# Editing a minibinder against a Bradyrhizobium DUF6894 protein

The target was a DUF6894 domain-containing protein from Bradyrhizobium.

Target sequence, possibly a single domain of the protein: MPRFYFDLRDGDKLAVDEEGLELPDIGAVQAEAAISLADMARDAVHSTPLVRNGHRMAIEVRDDAGPVMQVRFSFEVETRKH

Starting minibinder sequence: NNKNEVIEPRIKLIIEREGDKGKPHVVVPLTLTKKGEKISIRLTQDIKGKRTTKDLPSDVIVKSEDAFIDYSFDVFKEVARAIAKQ

This is the structural model for those sequences.
């Protein structure tokens, strides 16, 4: 079963996944990346209110052959004058 | 009250897959916007190279930014699970 690595990008910081996870197909990889990102981004946004505006995170997925996919999150506040 | 700014928090969640010859293609851009206590949801799907965009109905009321954030990630997780079953 192929092994995939889920690196966490948070602004300029990259947390490298050295353990990885064996998953059967790209659909499972997509779900794992999206769910992991959602959980980590939710925690980050709640824990760090000062960085909410413009906050960006990603899971960068790779396998032994290189990049496979990424899931990206951004939080923005639109200000209007009316 | 004419000096008040209307603040519309927006969350964008994007799955971007590596395509042929290393070119990325966007699979699921999901955008959620808080407008007062209501939520606008826009979903884009790329199916066999054909991109479609639709607004999803929502009757959920969110009274705070934290509630909007929590709901938005719940929607994203449900969309991600649904796509993974395809």
């Amino acid at each position: 079963m192929p092994r995939f690595y889920f690196d966490l990008r948070d602004g300029d910081k990259l947390a490298v996944d050295e353990e990885g996870l064996e998953l059967p197909d790209i659909g499972a990889v997509q779900a794992e990346a999206a769910i992991s990102l959602a959980d980590m981004a939710r925690d980050a946004v709640h824990s760090t209110p000062l960085v909410r505006n413009g906050h960006r995170m990603a899971i960068e997925v790779r396998d032994d052959a290189g990049p496979v996919m990424q899931v990206r999150f951004s939080f923005e506040v639109e200000t209007r004058k009316h | 009250n004419n000096k008040n700014e209307v603040i519309e928090p927006r969350i964008k969640l994007i799955i971007e897959r590596e395509g042929d010859k290393g070119k990325p293609h966007v699979v699921v851009p999901l955008t959620l916007t808080k407008k007062g206590e209501k939520i606008s949801i826009r979903l884009t799907q790329d199916i066999k190279g054909k991109r479609t965009t639709k607004d999803l109905p929502s009757d959920v009321i969110v009274k705070s930014e934290d509630a909007f954030i929590d709901y938005s990630f719940d929607v994203f997780k449900e969309v991600a699970r649904a796509i993974a079953k395809q």

All structures, and every verdict on whether an edit helped binding, were computed rather than measured.

## F76→R

Relative to the starting design, F76→R made the predicted interaction with the target much weaker. F76, on the binder's first helix, had rested against target A34 and V71, and with arginine there the complex could not be modelled reliably. A charged group was probably a poor match for this small nonpolar patch. The starting sequence remained the working design.

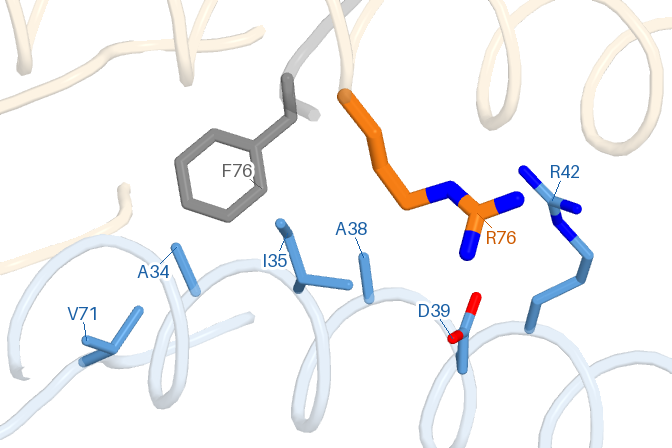
F76→R laid onto the earlier pose near target A34, A38 and V71, with the old side chain gray, the new one orange and target residues blue. Dashes in these pictures mark polar contacts in a single prediction; the text goes by what most predictions agree on, which may be fewer bonds.

## R10→N

Once R10→N was made, the modelled interaction was weakened. R10, on the binder's first strand, had formed a backbone hydrogen bond with target E76 and a salt bridge with target E78. Asparagine kept the backbone bond but, being neutral, could not form the bridge. That loss may explain the result, although packing also shifted around binder L13, I69, F73 and F76. The edit was dropped.

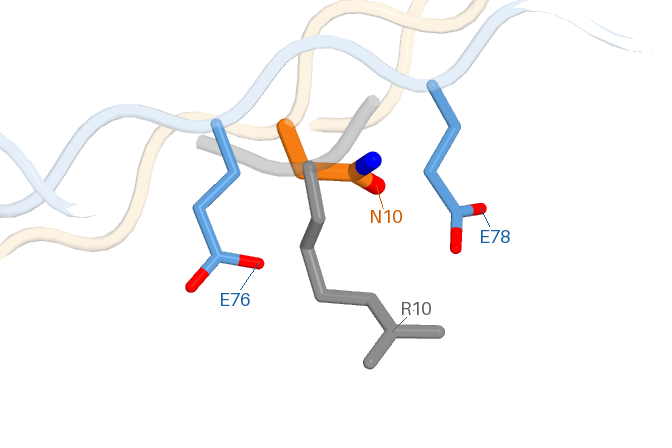
R10→N beside target E76 and E78.

## F73→R/F76→L

Against the working design, F73→R/F76→L was predicted to give a far poorer binder. Binder F73 had lain against A38, A41 and R42 on the target's helix and against the target's own F73, while binder F76 covered target A34 and V71. The variant had no dependable pose and was discarded. Putting a charge into this largely nonpolar area was a plausible cause, but the two edits were not tested separately.

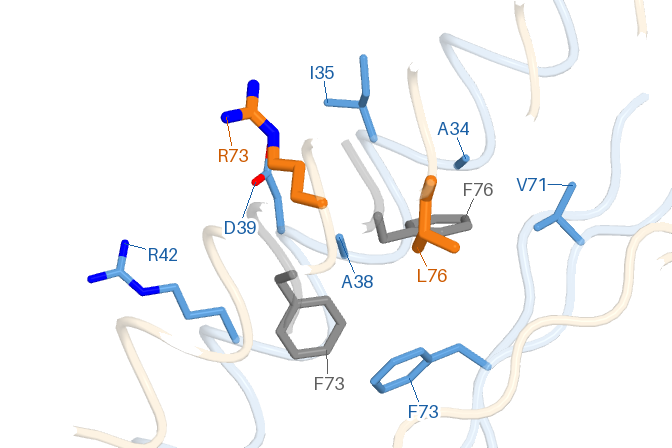
Binder F73→R/F76→L among target A34, A38, R42, V71 and F73.

## F73→P/D74→T/A80→T

With F73→P/D74→T/A80→T, predicted affinity fell sharply. All three positions lay on the binder's first helix, where F73 had supplied aromatic packing, D74 had paired with target R42 and A80 had only grazed target A34. No convincing complex emerged, and the edits were not kept. Proline both removes the aromatic ring and tends to disrupt a helix, though either threonine may also have contributed.

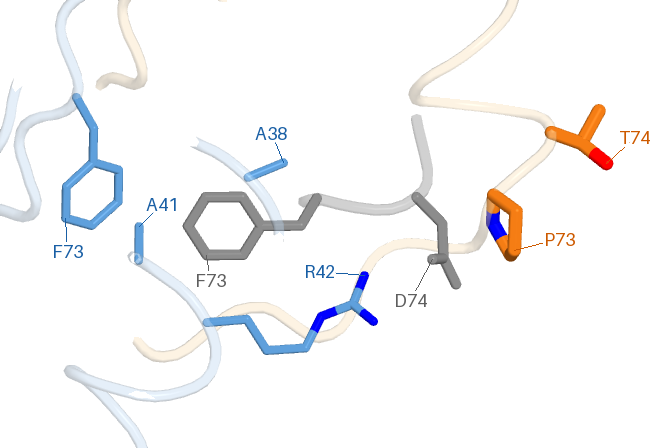
Binder F73→P and D74→T laid onto the earlier pose, with target A38, A41, R42 and F73.

## I11→E

The I11→E variant was classed as affinity-reducing in the prediction. I11, on the binder's first strand, had touched the rings of target F73 and F75. Glutamate still reached both, but binder L13 lost contact with target F73 and binder F76 with target V71. A carboxylate is costly to strip of water, so it probably suited this aromatic surface less well than isoleucine did. I11 was retained.

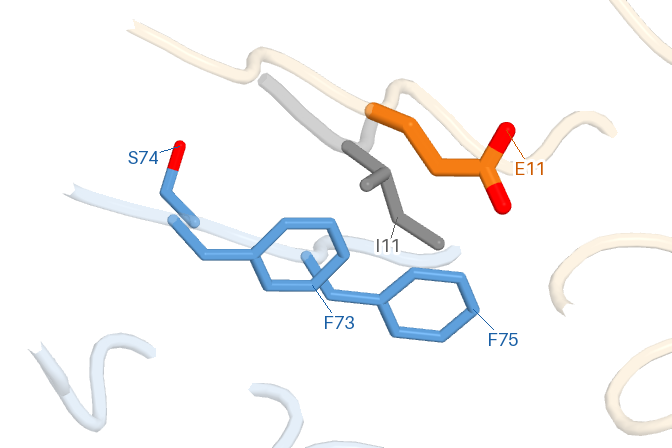
I11→E next to target F73, S74 and F75.

## E16→L/F76→K

Compared with the working design, E16→L/F76→K made the computed interaction much weaker. Binder E16 had made a backbone hydrogen bond with target Q70 and a salt bridge with target R72. Leucine could not form such a bridge, and lysine brought a charge to the position facing target A34 and V71. Either change could have been why the binder was no longer placed with confidence. Neither was carried forward.

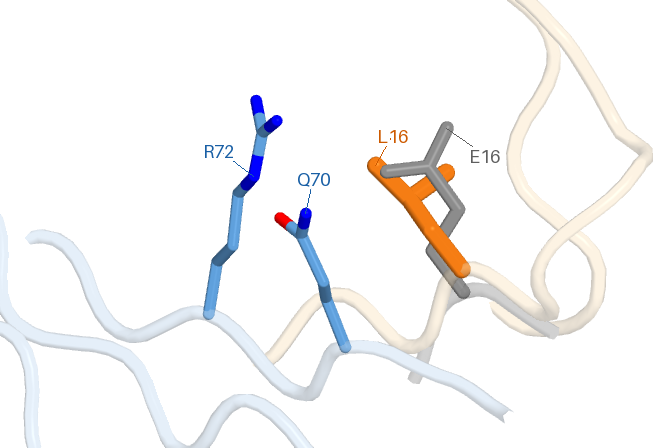
E16→L with target Q70 and R72.

## R10→F/E16→Q

Once R10→F/E16→Q was introduced, the predicted interaction was undermined. Both strand positions kept their backbone hydrogen bonds. However, binder F10 had no salt bridge to target E78, and binder Q16 made only a hydrogen bond to target R72. Binder L13 also came away from target F73, and binder F76 from target A34 and V71. Lost charge pairing and looser packing were both possible causes, and the variant was set aside.

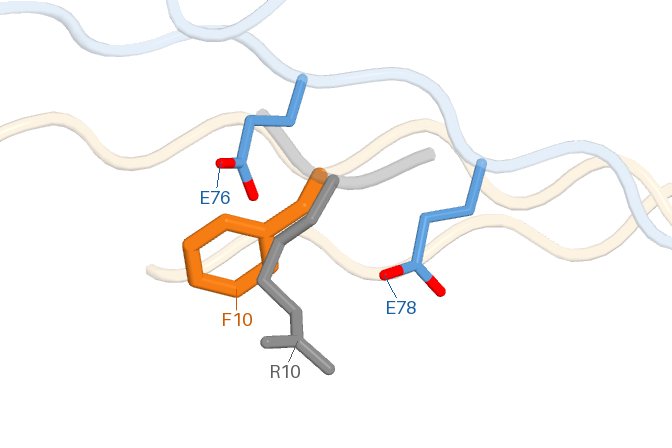
R10→F beside target E76 and E78.

## D66→Y/F76→N/I83→S

Against the working design, D66→Y/F76→N/I83→S was predicted to leave a much poorer binder. Along the binder's first helix, D66 had touched target H46 and paired with target R52, F76 had made nonpolar contacts, and I83 had just brushed target Q30. The variant gave no reliable pose and was dropped. This matched the other variants lacking F76, although the harm could not be assigned to one edit.

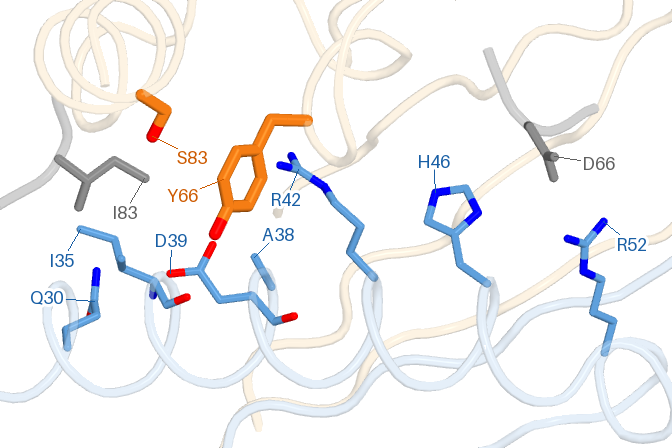
D66→Y and I83→S laid onto the earlier pose, with target residues including Q30, H46 and R52.

## I15→R

Where I15→R was made, expected affinity dropped steeply. I15, on the binder's first strand, had sat against Q30 on the target's helix and V71 on its strand. With arginine, no trustworthy arrangement of the two chains was found. The space between helix and strand probably could not accommodate a long, charged side chain. The working design stayed as it was.

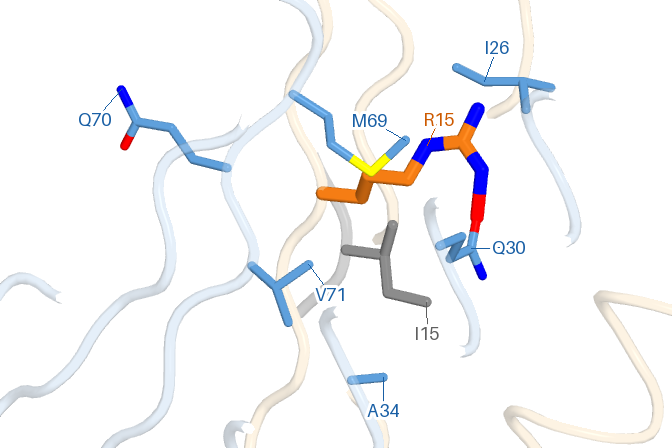
I15→R near target I26, Q30, M69 and V71.

## F73→W

The prediction classed F73→W as roughly affinity-neutral. Like phenylalanine, the binder's tryptophan contacted target A41, R42 and F73, but it gave up target A38 and reached target V45 and F75. Other contacts were traded too: binder F76 picked up target A38, for example, while binder I69 lost target V45. The site appeared to accept a larger aromatic ring without rewarding it, and phenylalanine stayed.

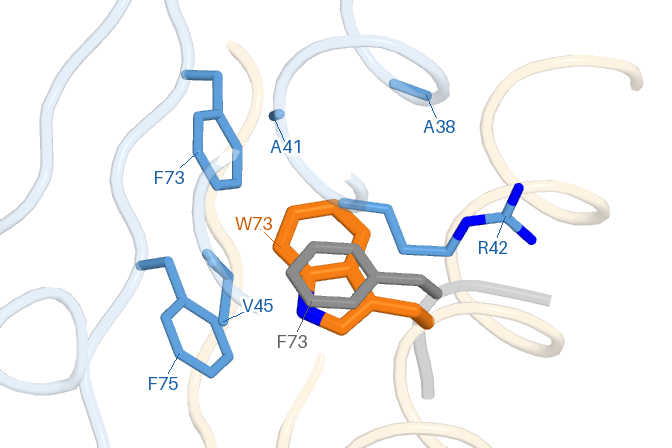
Binder F73→W, with the old binder laid onto the new pose, among target A38, A41, R42, V45, F73 and F75.

## I15→L

Relative to the working design, I15→L made the predicted interaction much stronger. Leucine met the same target residues, Q30 and V71, and the new contacts arose elsewhere. Binder N4 formed a backbone hydrogen bond with target H82, binder I7 reached target T79, and the backbone of binder A80 hydrogen-bonded to target Q30. The differently branched side chain may have let this particular binder settle better, though its local contacts did not explain so large a gain. This variant became the working design.

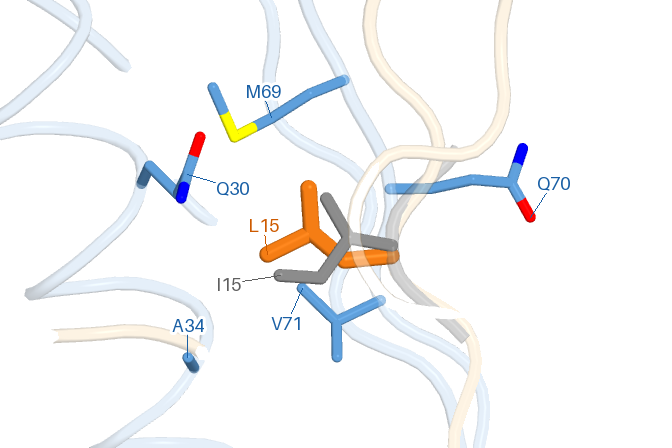
I15→L with target Q30, A34, M69 and V71.

## P9→V/K21→G

Once P9→V/K21→G was made, the modelled interaction was strengthened. P9, on the binder's first strand, had touched target F75, and valine extended that contact to target V77. Binder R10 added a salt bridge with target E76, and binder L13 moved from target F73 to A34 and V71, while binder I7 lost target T79 and binder R17 lost target M69.

Valine generally suits a β-strand better than proline, which made it the likelier contributor. Binder position 21, in a loop, had no lasting target contact before or after, but its effect was not isolated. Both edits entered the working design.

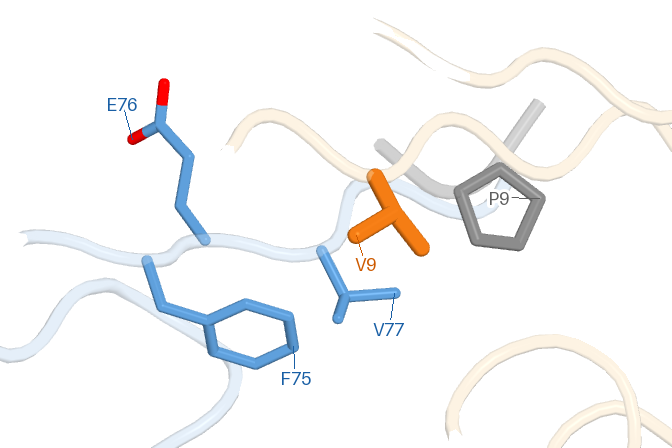
P9→V, with the old binder laid onto the new pose, beside target F75, E76 and V77.

## E8→Y/I11→L

Against the working design, E8→Y/I11→L was predicted to leave binding about the same. Tyrosine kept the binder strand's backbone bond to target E78, removed a negative charge from beside that residue, and lay against target E78 and R80. Binder L11 contacted target F73 and F75 as isoleucine had. Relieving the apparent repulsion brought no net gain in this combination, and neither edit was kept.

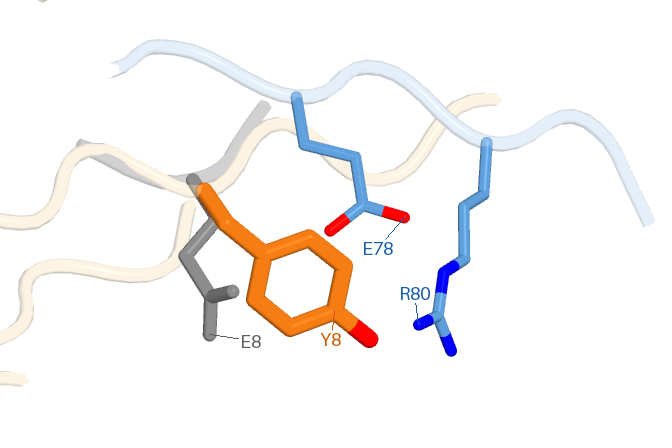
E8→Y alongside target E78 and R80.

## L15→I/P29→D/I61→V

With L15→I/P29→D/I61→V, predicted affinity climbed. Binder position 15 returned to isoleucine, keeping target Q30 and V71 but losing the contact leucine had by then made with target M69. Binder positions 29, on the second strand, and 61, in a loop, had no consistent target contact in either form. Binder R10 also lost its salt bridge with target E78.

The contacts did not explain the improvement. The edits at 29 and 61 may have acted through the binder's own fold, so the result did not show isoleucine to be better than leucine. All three edits were carried forward.

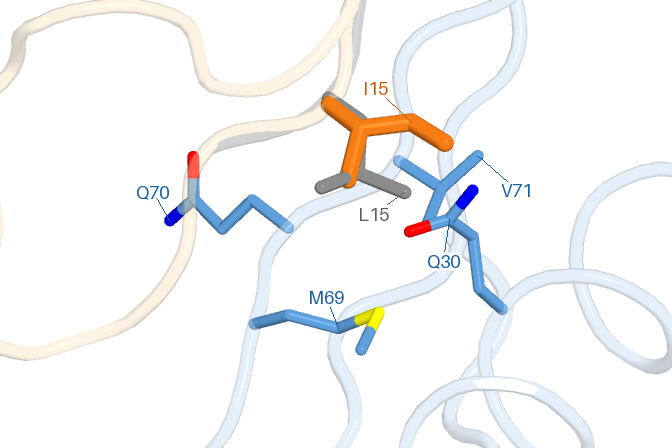
L15→I with target Q30, M69, Q70 and V71.

## E5→V

E5→V was computed to be strongly affinity-reducing. E5, early in the binder's first strand, had rested against target T79. The variant adopted a different pose, with valine against target Q70 and R72, far along the target's strand. Glutamate may have helped favor the original alignment over competing ones. The edit was rejected.

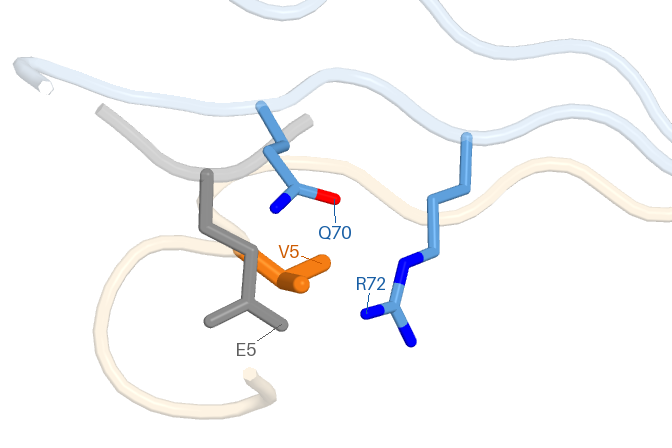
E5→V, with the old binder laid onto the new pose, near target Q70 and R72.

## I7→M/A84→V

Compared with the working design, I7→M/A84→V made the predicted interaction weaker. On the binder's strand, I7 had only skimmed target V77, E78 and T79, whereas methionine settled against V77. On the binder's helix, valine kept alanine's contact with target A31 and added target G27. Meanwhile, binder E65 lost its hydrogen bond to target T79. The new side chains may have nudged the binder out of its best fit despite their added contacts, and neither was kept.

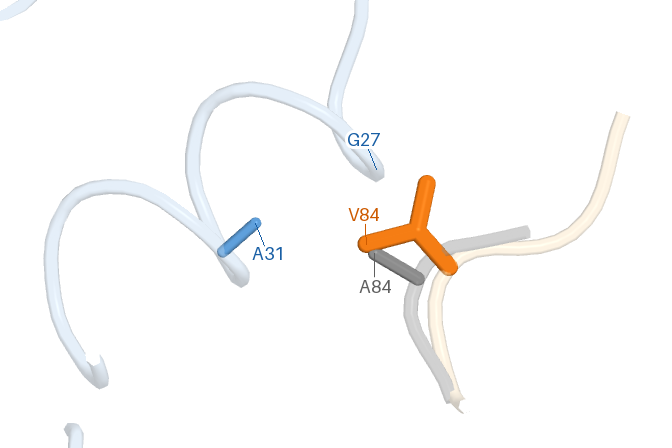
A84→V facing target G27 and A31.

## I11→R/L13→F

Once I11→R/L13→F was made, the modelled interaction was severely undermined. On the binder's first strand, arginine kept the contact with target F73 and added F75, while phenylalanine kept target A34 and added target F73. Binder E65 lost its hydrogen bond to target T79, and binder I69 parted from target V45. As with I11→E, a charge against aromatic rings was a likely liability, though crowding by binder F13 could not be excluded. The variant was discarded.

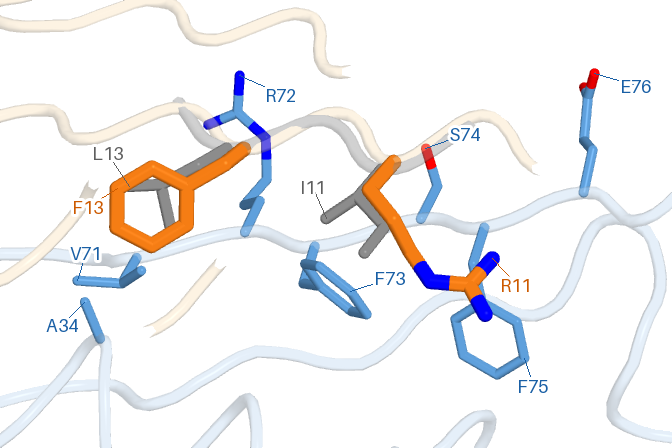
I11→R/L13→F among target A34, V71, F73 and F75.

## The resulting design: P9→V/K21→G/P29→D/I61→V

The best design overall came from the L15→I/P29→D/I61→V variant: NNKNEVIEVRIKLIIEREGDGGKPHVVVDLTLTKKGEKISIRLTQDIKGKRTTKDLPSDVVVKSEDAFIDYSFDVFKEVARAIAKQ

It was predicted to bind far better than the starting design, and its interface was modelled with confidence. Because position 15 had returned to isoleucine, the net edits were P9→V/K21→G/P29→D/I61→V. Of these binder residues, only V9 made steady contact with the target.

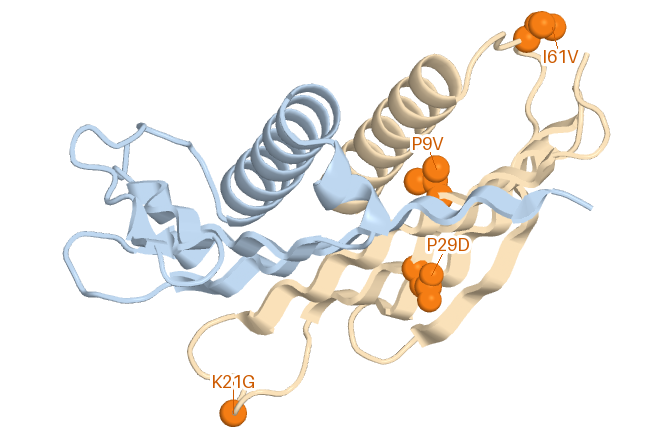
The whole final complex, with the target pale blue, the binder pale orange and side chains that differ from the start as orange spheres.

## What this target wants from a binder

The predictions favored a binder strand paired with the target's, through backbone hydrogen bonds from the even-numbered binder residues N4 to E18 to the target stretch from H82 back to V68. Between those bonds, they favored aliphatic side chains: valine at binder position 9 against target V77, isoleucine or perhaps leucine at 11 against target F73, leucine at 13 near target A34, and isoleucine or leucine at 15 against target Q30 and V71. Binder E16 paired with target R72. Arginine was preferred to asparagine at binder position 10, although its salt bridges were absent from the final model.

On the binder's helix, the predictions favored phenylalanine or tryptophan at 73 and phenylalanine at 76, covering the surface around target A34, A38, A41 and F73, with binder I69 against target V45. Polar contacts bordered this patch: binder E65 and D66 with target R52, binder D70 with target H46, and binder K77 with target D39.

The predictions disfavored charges at binder positions 11, 15 and 76, valine in place of E5, and every variant that removed an aromatic ring from 73 or 76. Extra contacts alone were no guarantee of better predicted binding.